# Fitting a nanobody to a Panacea domain-containing protein

The site on this Panacea domain-containing protein from Bacillaceae mixes oily and charged side chains across helices and loops. A nanobody must cover the oily ones without stranding the charges away from water or a partner. All structures and outcomes here are model predictions, and real binding may differ.

Target: MYEALMIAFYFINRSVPNTNESVTNLKLQKLLYYAQGFYIARHPNRELLFPDTIEAWVHGPVVPNVYRHFSNYKYHDIVEQHEVNIAPEDIEVLDMVWETFRNFSGKELERITHQEEPWLNARNNLAWHQYSNTPIDPYFIADYFEREYLGGV

Starting nanobody: DVQLVESGGGLVHPGGSLRLSCAASGRTSTILAMGWFRQAPGKDREFVAAIKFLFGRTYYADSVQGRFTISRDNDKNSVYLQMNSLKPEDTAVYYCAASMLHIGVRDEEKYDYWGRGTQVTVSS

Folding the sequences together gives this model.
């Protein structure tokens, strides 16, 4: 299990600023959401990738402590490089997430997450612009990804 | 933007086979699903088959299950529809479609890009 900020640094290291593969704070939050859900879904013991809470904000799923950490960038590309200590087997899940979503903007990912049950269910009683700090259950995210992405019959 | 070009349509006898192709070009890296829809004269356009790009899950209309197979070629951003055991009821214009979404693959309203269509005629 890692701090969400270390996972965030991994994706930031993969960023290509000033291209479609750049990472803004908004995009970073969506990458963390997908990384958590897919990690749990693919891990035999359903372990969390990170213990940090994911919340259903207006603009989609957010890890608030990571969001606040990069808030000084506002809407601009995050341009940083960090050493990270992530086990090679766990990097495989992060790379799958990156390769799948690297060319999506934060706004495109927001649109996708607004149609997914984890965000919709957490927002069920709210107006579209209403603030919410409702936590999204990471196991519900994983169950949804298993059903919709990894799929049985 | 994404452009879709269908090919492989034509005239075939009942019980025959055809293979439709759809080549995608442009900003194809944002596509999460592709599908086939068809429209017979005087009827509404209907879902035929779809494939999700993440992990390759496939979906079929009940009327084609077991006869049609959708597949994908990642290297060329192409999808294919192998149509076996064709019936006169399969006669339609077949449209390729692509979506930036991973959900609602049966719903034509979820598809952002459409080809011009290719005619399939199954006739004695």
């Amino acid at each position: 299990m890692y701090e969400a900020l270390m996972i965030a640094f991994y994706f930031i290291n993969r960023s290509v600023p000033n291209t479609n593969e750049s990472v803004t704070n908004l995009k970073l939050q969506k990458l963390l959401y997908y990384a958590q859900g897919f990690y749990i879904a693919r891990h035999p013991n359903r372990e969390l990738l990170f213990p940090d809470t994911i919340e259903a904000w207006v603009h989609g799923p957010v890890v608030p402590n990571v969001y606040r950490h990069f808030s000084n960038y506002k809407y601009h590309d995050i341009v940083e490089q960090h050493e990270v200590n992530i086990a090679p087997e766990d990097i495989e899940v992060l790379d799958m997430v990156w390769e799948t979503f690297r060319n999506f903007s934060g706004k495109e990912l927001e649109r996708i997450t607004h149609q997914e049950e984890p965000w919709l269910n957490a927002r069920n009683n709210l107006a579209w612009h209403q603030y919410s700090n409702t936590p999204i259950d990471p196991y519900f995210i994983a169950d949804y990804f298993e059903r919709e992405y990894l799929g049985g019959v | 933007d994404v452009q879709l070009v269908e090919s492989g349509g034509g005239l075939v006898h009942p019980g025959g086979s055809l293979r439709l192709s759809c080549a995608a070009s442009g900003r194809t890296s944002t596509i999460l699903a592709m599908g086939w829809f068809r429209q017979a004269p005087g009827k509404d356009r209907e879902f035929v088959a779809a494939i999700k790009f993440l992990f390759g899950r496939t979906y079929y209309a009940d009327s084609v299950q077991g006869r049609f197979t959708i597949s994908r070629d990642n290297d060329k951003n192409s999808v294919y529809l192998q149509m076996n055991s064709l019936k006169p009821e399969d006669t339609a214009v077949y449209y390729c479609a692509a979506s930036m979404l991973h959900i609602g693959v049966r719903d034509e309203e979820k598809y952002d890009y459409w080809g011009r269509g290719t005619q399939v005629t199954v006739s004695s």

Residues are numbered sequentially along each chain, not by an antibody scheme. Changes are always in the binder, and each design is built from and compared with the running best, initially the starting nanobody.

## The CDR1 edge and the CDR2 patch

Q: Binder Arg27 makes no lasting contact with the target. What does R27Y do?

A: Predicted affinity is essentially unchanged. Tyr27 finds no partner either, and the change is dropped.

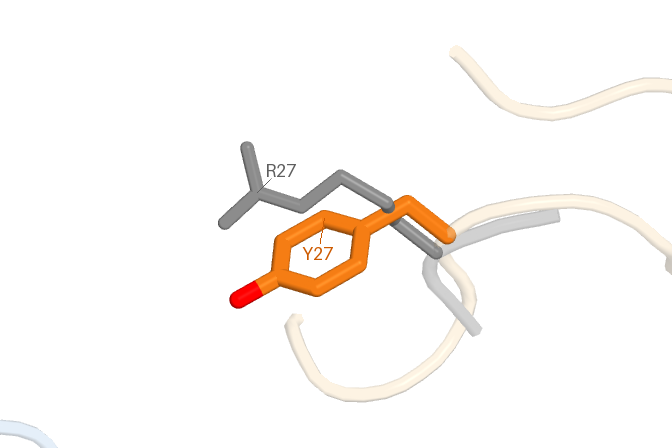
R27Y, with the old binder overlaid on the new pose, the old side chain gray and the new orange; target residues, blue in these close-ups, are too distant to appear. Throughout, dashed lines are the polar contacts of just the one model drawn; the discussion ignores those that don't recur across predictions.

Q: Binder Leu54 rests against target Thr100 and Tyr149. How does L54D fare?

A: Predicted affinity is lower. Asp54 only grazes Tyr149, and binder Phe55 loses target Phe38. A carboxylate probably suits this largely oily patch poorly, so leucine stays.

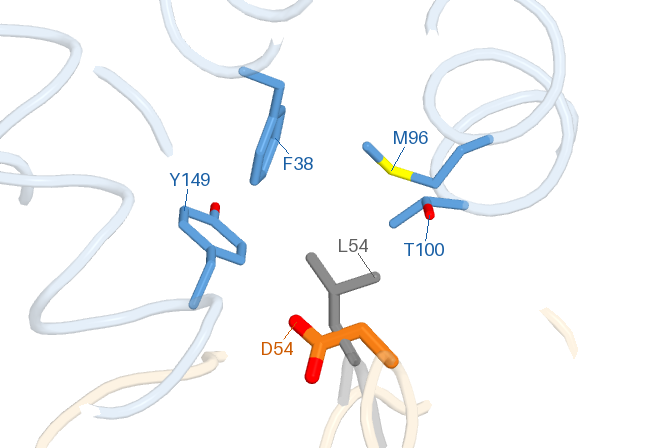
L54D with target Phe38, Met96, Thr100 and Tyr149.

## CDR3 and its neighboring loops

Q: Binder Met100 brushes target Arg111, while binder His102 lies against target Ile112 and hydrogen-bonds to Glu116 and Tyr149. What follows from M100Q with H102S?

A: Predicted affinity is higher, making this the running best. Gln100 hydrogen-bonds to Arg111, and Ser102 keeps only a contact with Tyr149. Binder Arg27 now bonds to the backbone of target Asn103 and forms a salt bridge with Glu108. An amide plausibly suits arginine better than methionine does, but neither change is tested alone.

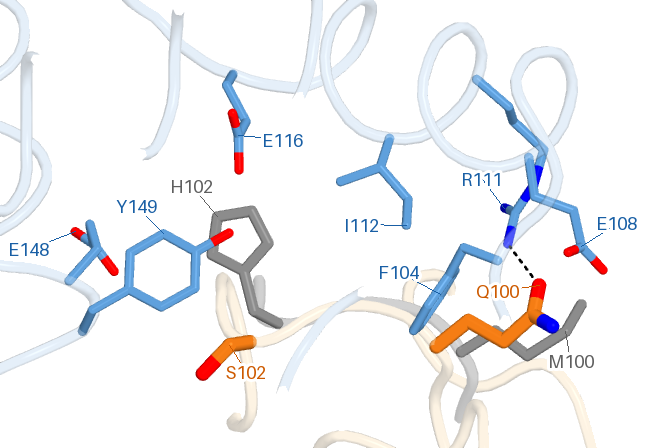
M100Q and H102S with target Arg111, Ile112, Glu116 and Tyr149.

Q: Binder Ser102 touches target Tyr149, while binder Ser99 and Glu109 have no regular partners. What about S99G, S102H and E109D?

A: The running best stays, as predicted affinity hardly moves. His102 recovers its hydrogen bonds to Glu116 and Tyr149, and the other two positions remain unengaged. Extra hydrogen bonds need not help, perhaps because they replace bonds to water.

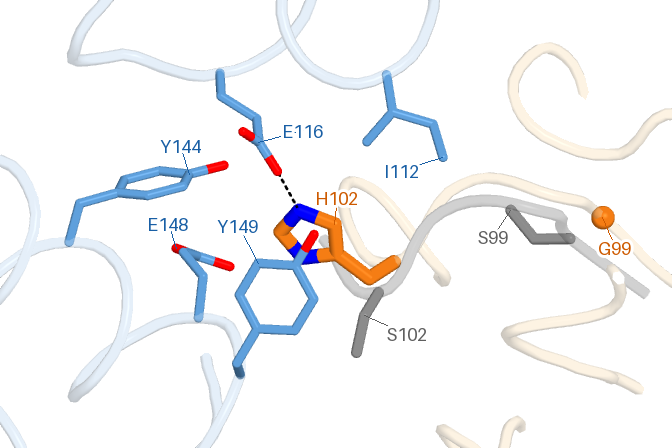
S102H and S99G with target Glu116, Tyr144 and Tyr149.

Q: Binder Leu32 meets target Phe104, binder Phe55 meets target Leu150, and binder Gly104 skims target Glu148. What happens with L32K, F55V and G104A?

A: Predicted affinity is much lower. The model cannot place the binder reliably, so no new contacts can be read. A charge beside the ring of Phe104 is one suspect among three changes, all discarded.

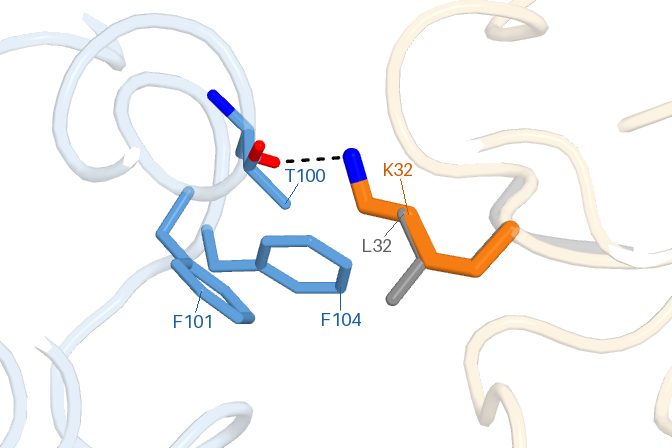
L32K with target Thr100, Phe101 and Phe104.

Q: Binder Gly104 and Lys110 lightly touch target Glu148 and Gln115, respectively. How do G104N and K110D perform?

A: They give lower predicted affinity and are dropped. Neither new residue holds a contact, and the binder repositions, breaking Arg27's links to target Asn103 and Glu108. Losing glycine's flexibility or reversing a charge could be responsible; the contacts do not say which.

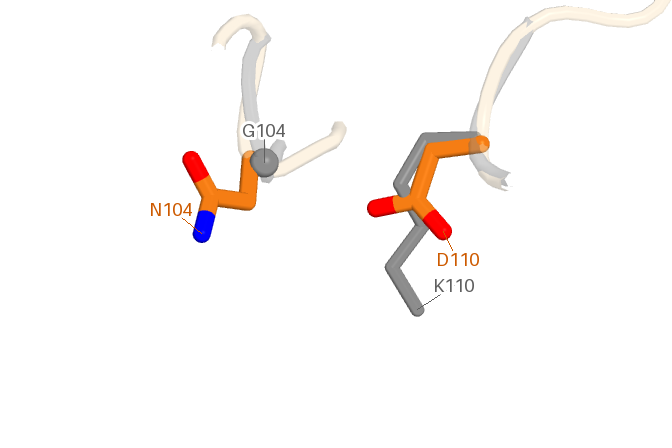
G104N and K110D, with the old binder overlaid on the new pose and no target residue near enough to draw.

## Position 30 and the helical face

Q: Binder Thr30 sits against target Asn103 and Phe104. What is the effect of T30W?

A: Predicted affinity is lower, so threonine stays. Trp30 lies against target Glu108 and Arg111, its backbone bonding to the latter, while binder Arg27 and Ser29 lose their partners. The large ring probably cannot fit where threonine sits, displacing the binder.

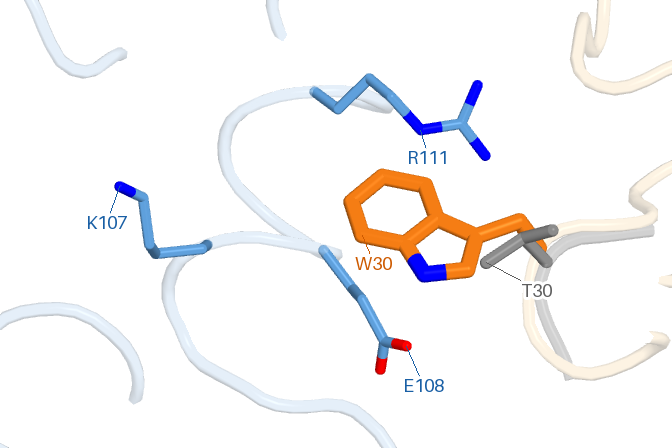
T30W with target Lys107, Glu108 and Arg111, the old binder overlaid on the new pose.

Q: Binder Ile103 contacts target Gln115 and Glu148. Where does I103S lead?

A: To higher predicted affinity and a new running best. Ser103 touches only Glu148, and binder Ser102 gains a hydrogen bond to that residue's backbone. A small polar side chain likely suits these polar neighbors and lets the loop settle.

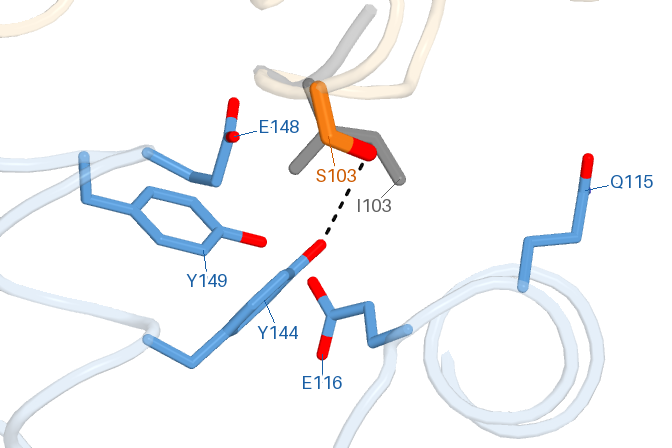
I103S with target Gln115, Glu116, Glu148 and Tyr149.

Q: Binder Thr30 still adjoins target Asn103 and Phe104. What does T30L bring?

A: With leucine, predicted affinity is lower, and the change is dropped. Leu30 merely brushes target Arg111, and the binder again moves, losing the Arg27 and Ser29 contacts. Even moderate oily bulk seems a poor fit here.

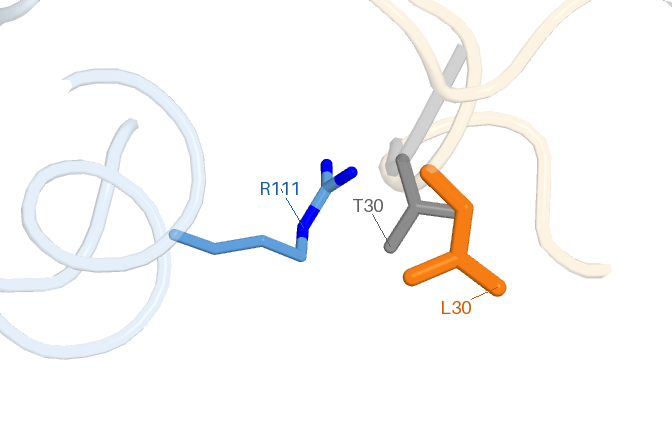
T30L with target Arg111, the old binder overlaid on the new pose.

Q: Besides Thr30 at that target loop, binder Leu54 now skims target Thr100 and Tyr149, and binder Arg57 bonds to the backbone of target Gly151. What about T30L, L54I and R57L together?

A: Predicted affinity is far lower, and none is kept. In a displaced binder, Leu30's backbone bonds to target Arg111, Ile54 meets Thr100, Phe101 and Tyr149, and Leu57 meets Leu150. Leucine's side chain cannot hydrogen-bond to Gly151, which may compound the loss of Arg27's links.

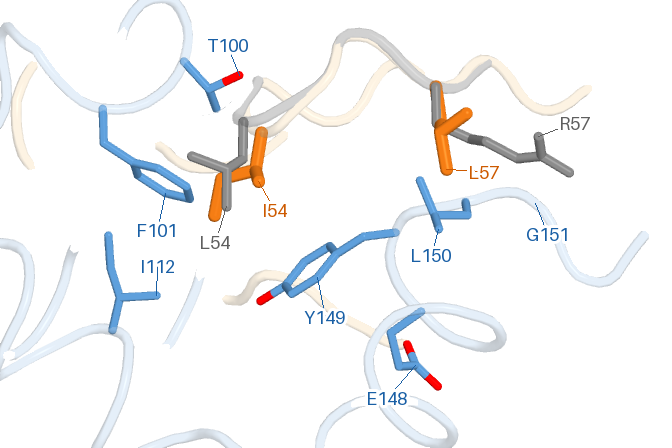
L54I and R57L with target Phe101, Tyr149, Leu150 and Gly151, the old binder overlaid on the new pose.

Q: Binder Thr30 and Leu54 start from those same contacts, and Ser103 touches target Glu148. How do T30L, L54I and S103Y fare?

A: This design has lower predicted affinity and is set aside. Leu30's backbone bonds to target Arg111, Ile54 reaches Phe101, Ile112 and Tyr149, and Tyr103 only grazes Gln115 and Glu148. The binder moves and loses Arg27's links as with T30L alone, so that change may be enough to explain the result.

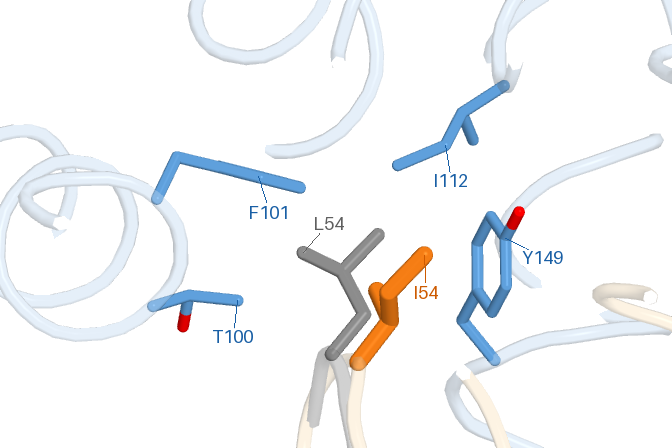
L54I with target Thr100, Phe101, Ile112 and Tyr149, the old binder overlaid on the new pose.

## Around target Tyr149 and Leu150

Q: Binder Leu32 touches target Phe104, binder Phe55 touches target Tyr149 and Leu150, and binder Ser102 touches Tyr149 and bonds to Glu148's backbone. What comes of L32I, F55R and S102A?

A: Predicted affinity is higher, and all three enter the running best. Ile32 keeps Phe104, Ala102 nestles against Glu148 and Tyr149, and Arg55 lies along Leu150, despite the nearby positive charge of target Arg42. Binder Leu54 gains target Phe38 and Met96. Better seating in that oily patch may explain the gain, though the changes come together.

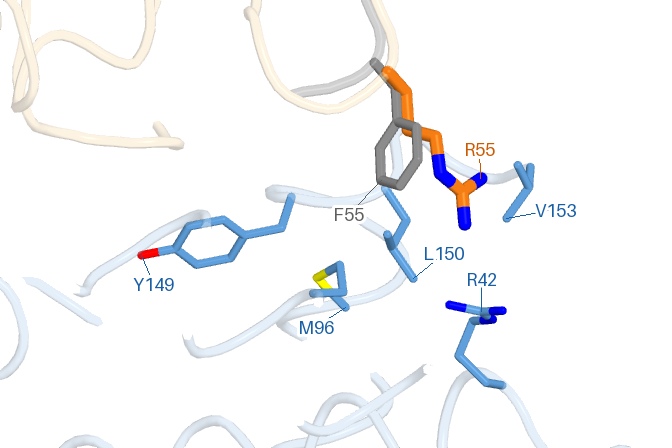
F55R with target Arg42, Met96, Tyr149 and Leu150.

Q: Binder Leu54 now contacts target Phe38, Met96 and Tyr149, and binder Tyr59 skims target Gly151. What do L54V and Y59P do?

A: Predicted affinity is much lower, so both are dropped. Val54 touches Phe38 and Thr100 but loses Met96 and Tyr149, while Pro59 meets target Gly152. Valine may be too short, and proline may distort the strand beside CDR2; their effects are not separated.

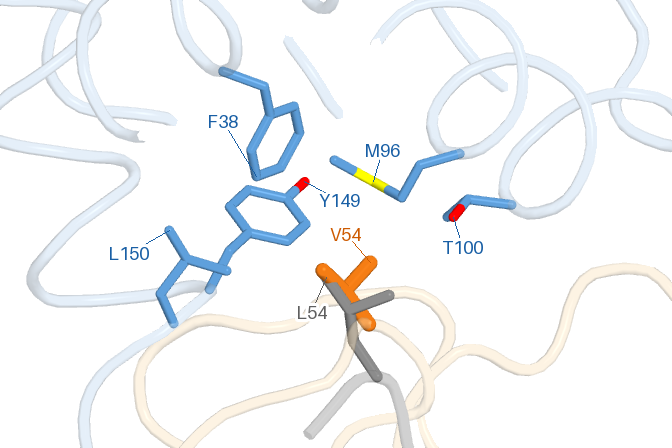
L54V with target Phe38, Met96, Thr100 and Tyr149.

Q: Binder Ser29 touches target Asn103, binder Arg57 bonds to target Gly151's backbone, and binder Leu101 covers target Ile112 and Gln115. What about S29T, R57N and L101N?

A: The set is rejected, with far lower predicted affinity. Thr29 keeps Asn103, Asn57 only brushes target Leu150 and Gly151, and Asn101 hydrogen-bonds to Gln115 but leaves Ile112. Lost reach at 57 and lost oily cover at 101 are both plausible causes.

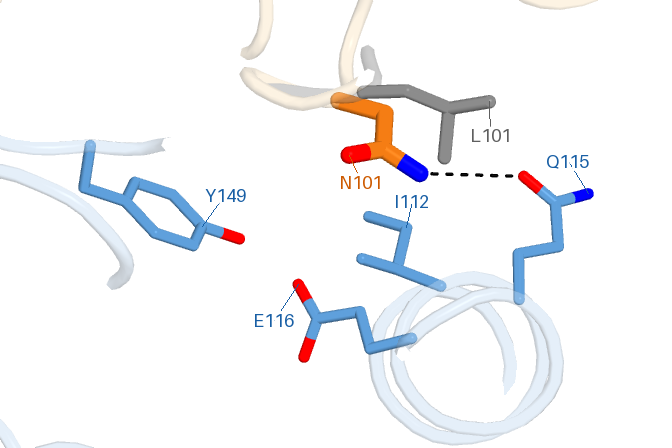
L101N with target Ile112, Gln115, Glu116 and Tyr149.

Q: Binder Arg55 lies along target Leu150 and near target Arg42. What does R55F do?

A: Predicted affinity is lower, so arginine stays. Phe55 retains Leu150 and removes the like-charge pairing, but binder Leu54 loses target Met96. Arginine may help by letting its neighbor seat better, though the contacts only partly explain this.

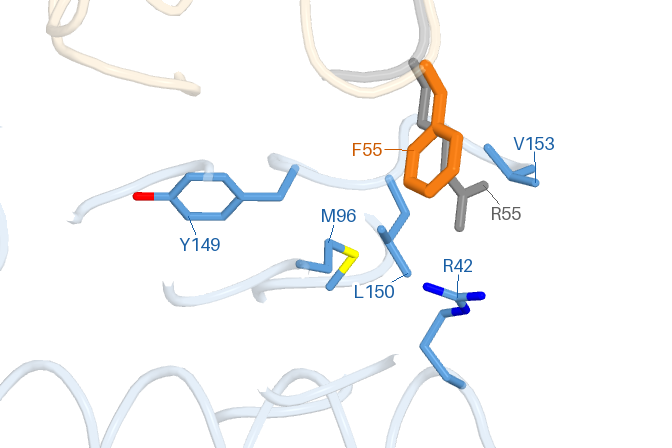
R55F with target Arg42, Met96, Tyr149 and Leu150.

## What the target wants

The best design carries L32I, F55R, M100Q, H102A and I103S, and its predicted affinity is much higher than that of the starting nanobody.

Final nanobody: DVQLVESGGGLVHPGGSLRLSCAASGRTSTIIAMGWFRQAPGKDREFVAAIKFLRGRTYYADSVQGRFTISRDNDKNSVYLQMNSLKPEDTAVYYCAASQLASGVRDEEKYDYWGRGTQVTVSS

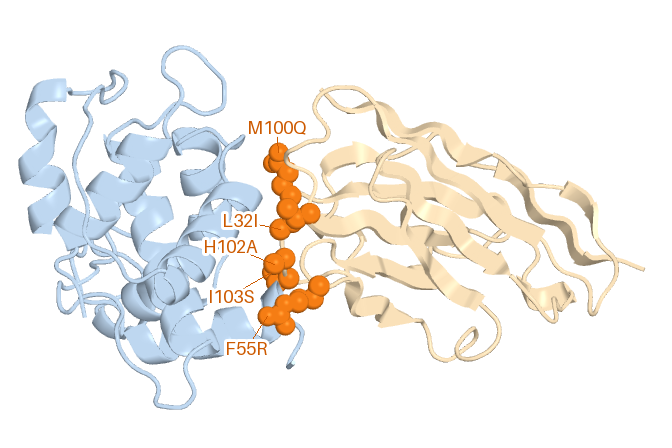
The final complex, target pale blue and binder pale orange, with side chains that differ from the start as orange spheres.

The predictions favor oily side chains at binder position 32, against target Phe104; at 54, against Phe38, Met96 and Tyr149; and at 101, against Ile112 and Gln115. They favor small residues at binder positions 30 and 103, and arginine over phenylalanine at 55. Alanine serves at 102, although its own contribution is not isolated.

Polar links complete the modelled interface: binder Arg27 to target Asn103 and Glu108, Lys52 to Glu148, Arg57 to Gly151, and Gln100 and Asp112 to Arg111. Lys52 and Asp112 are never varied, so their importance is untested.

The predictions disfavor aspartate at binder position 54 and oily bulk at 30. More tentatively, since the evidence comes from combined changes, they argue against shortening Leu54 or Arg57, replacing Gly104, or making positions 32 and 101 polar.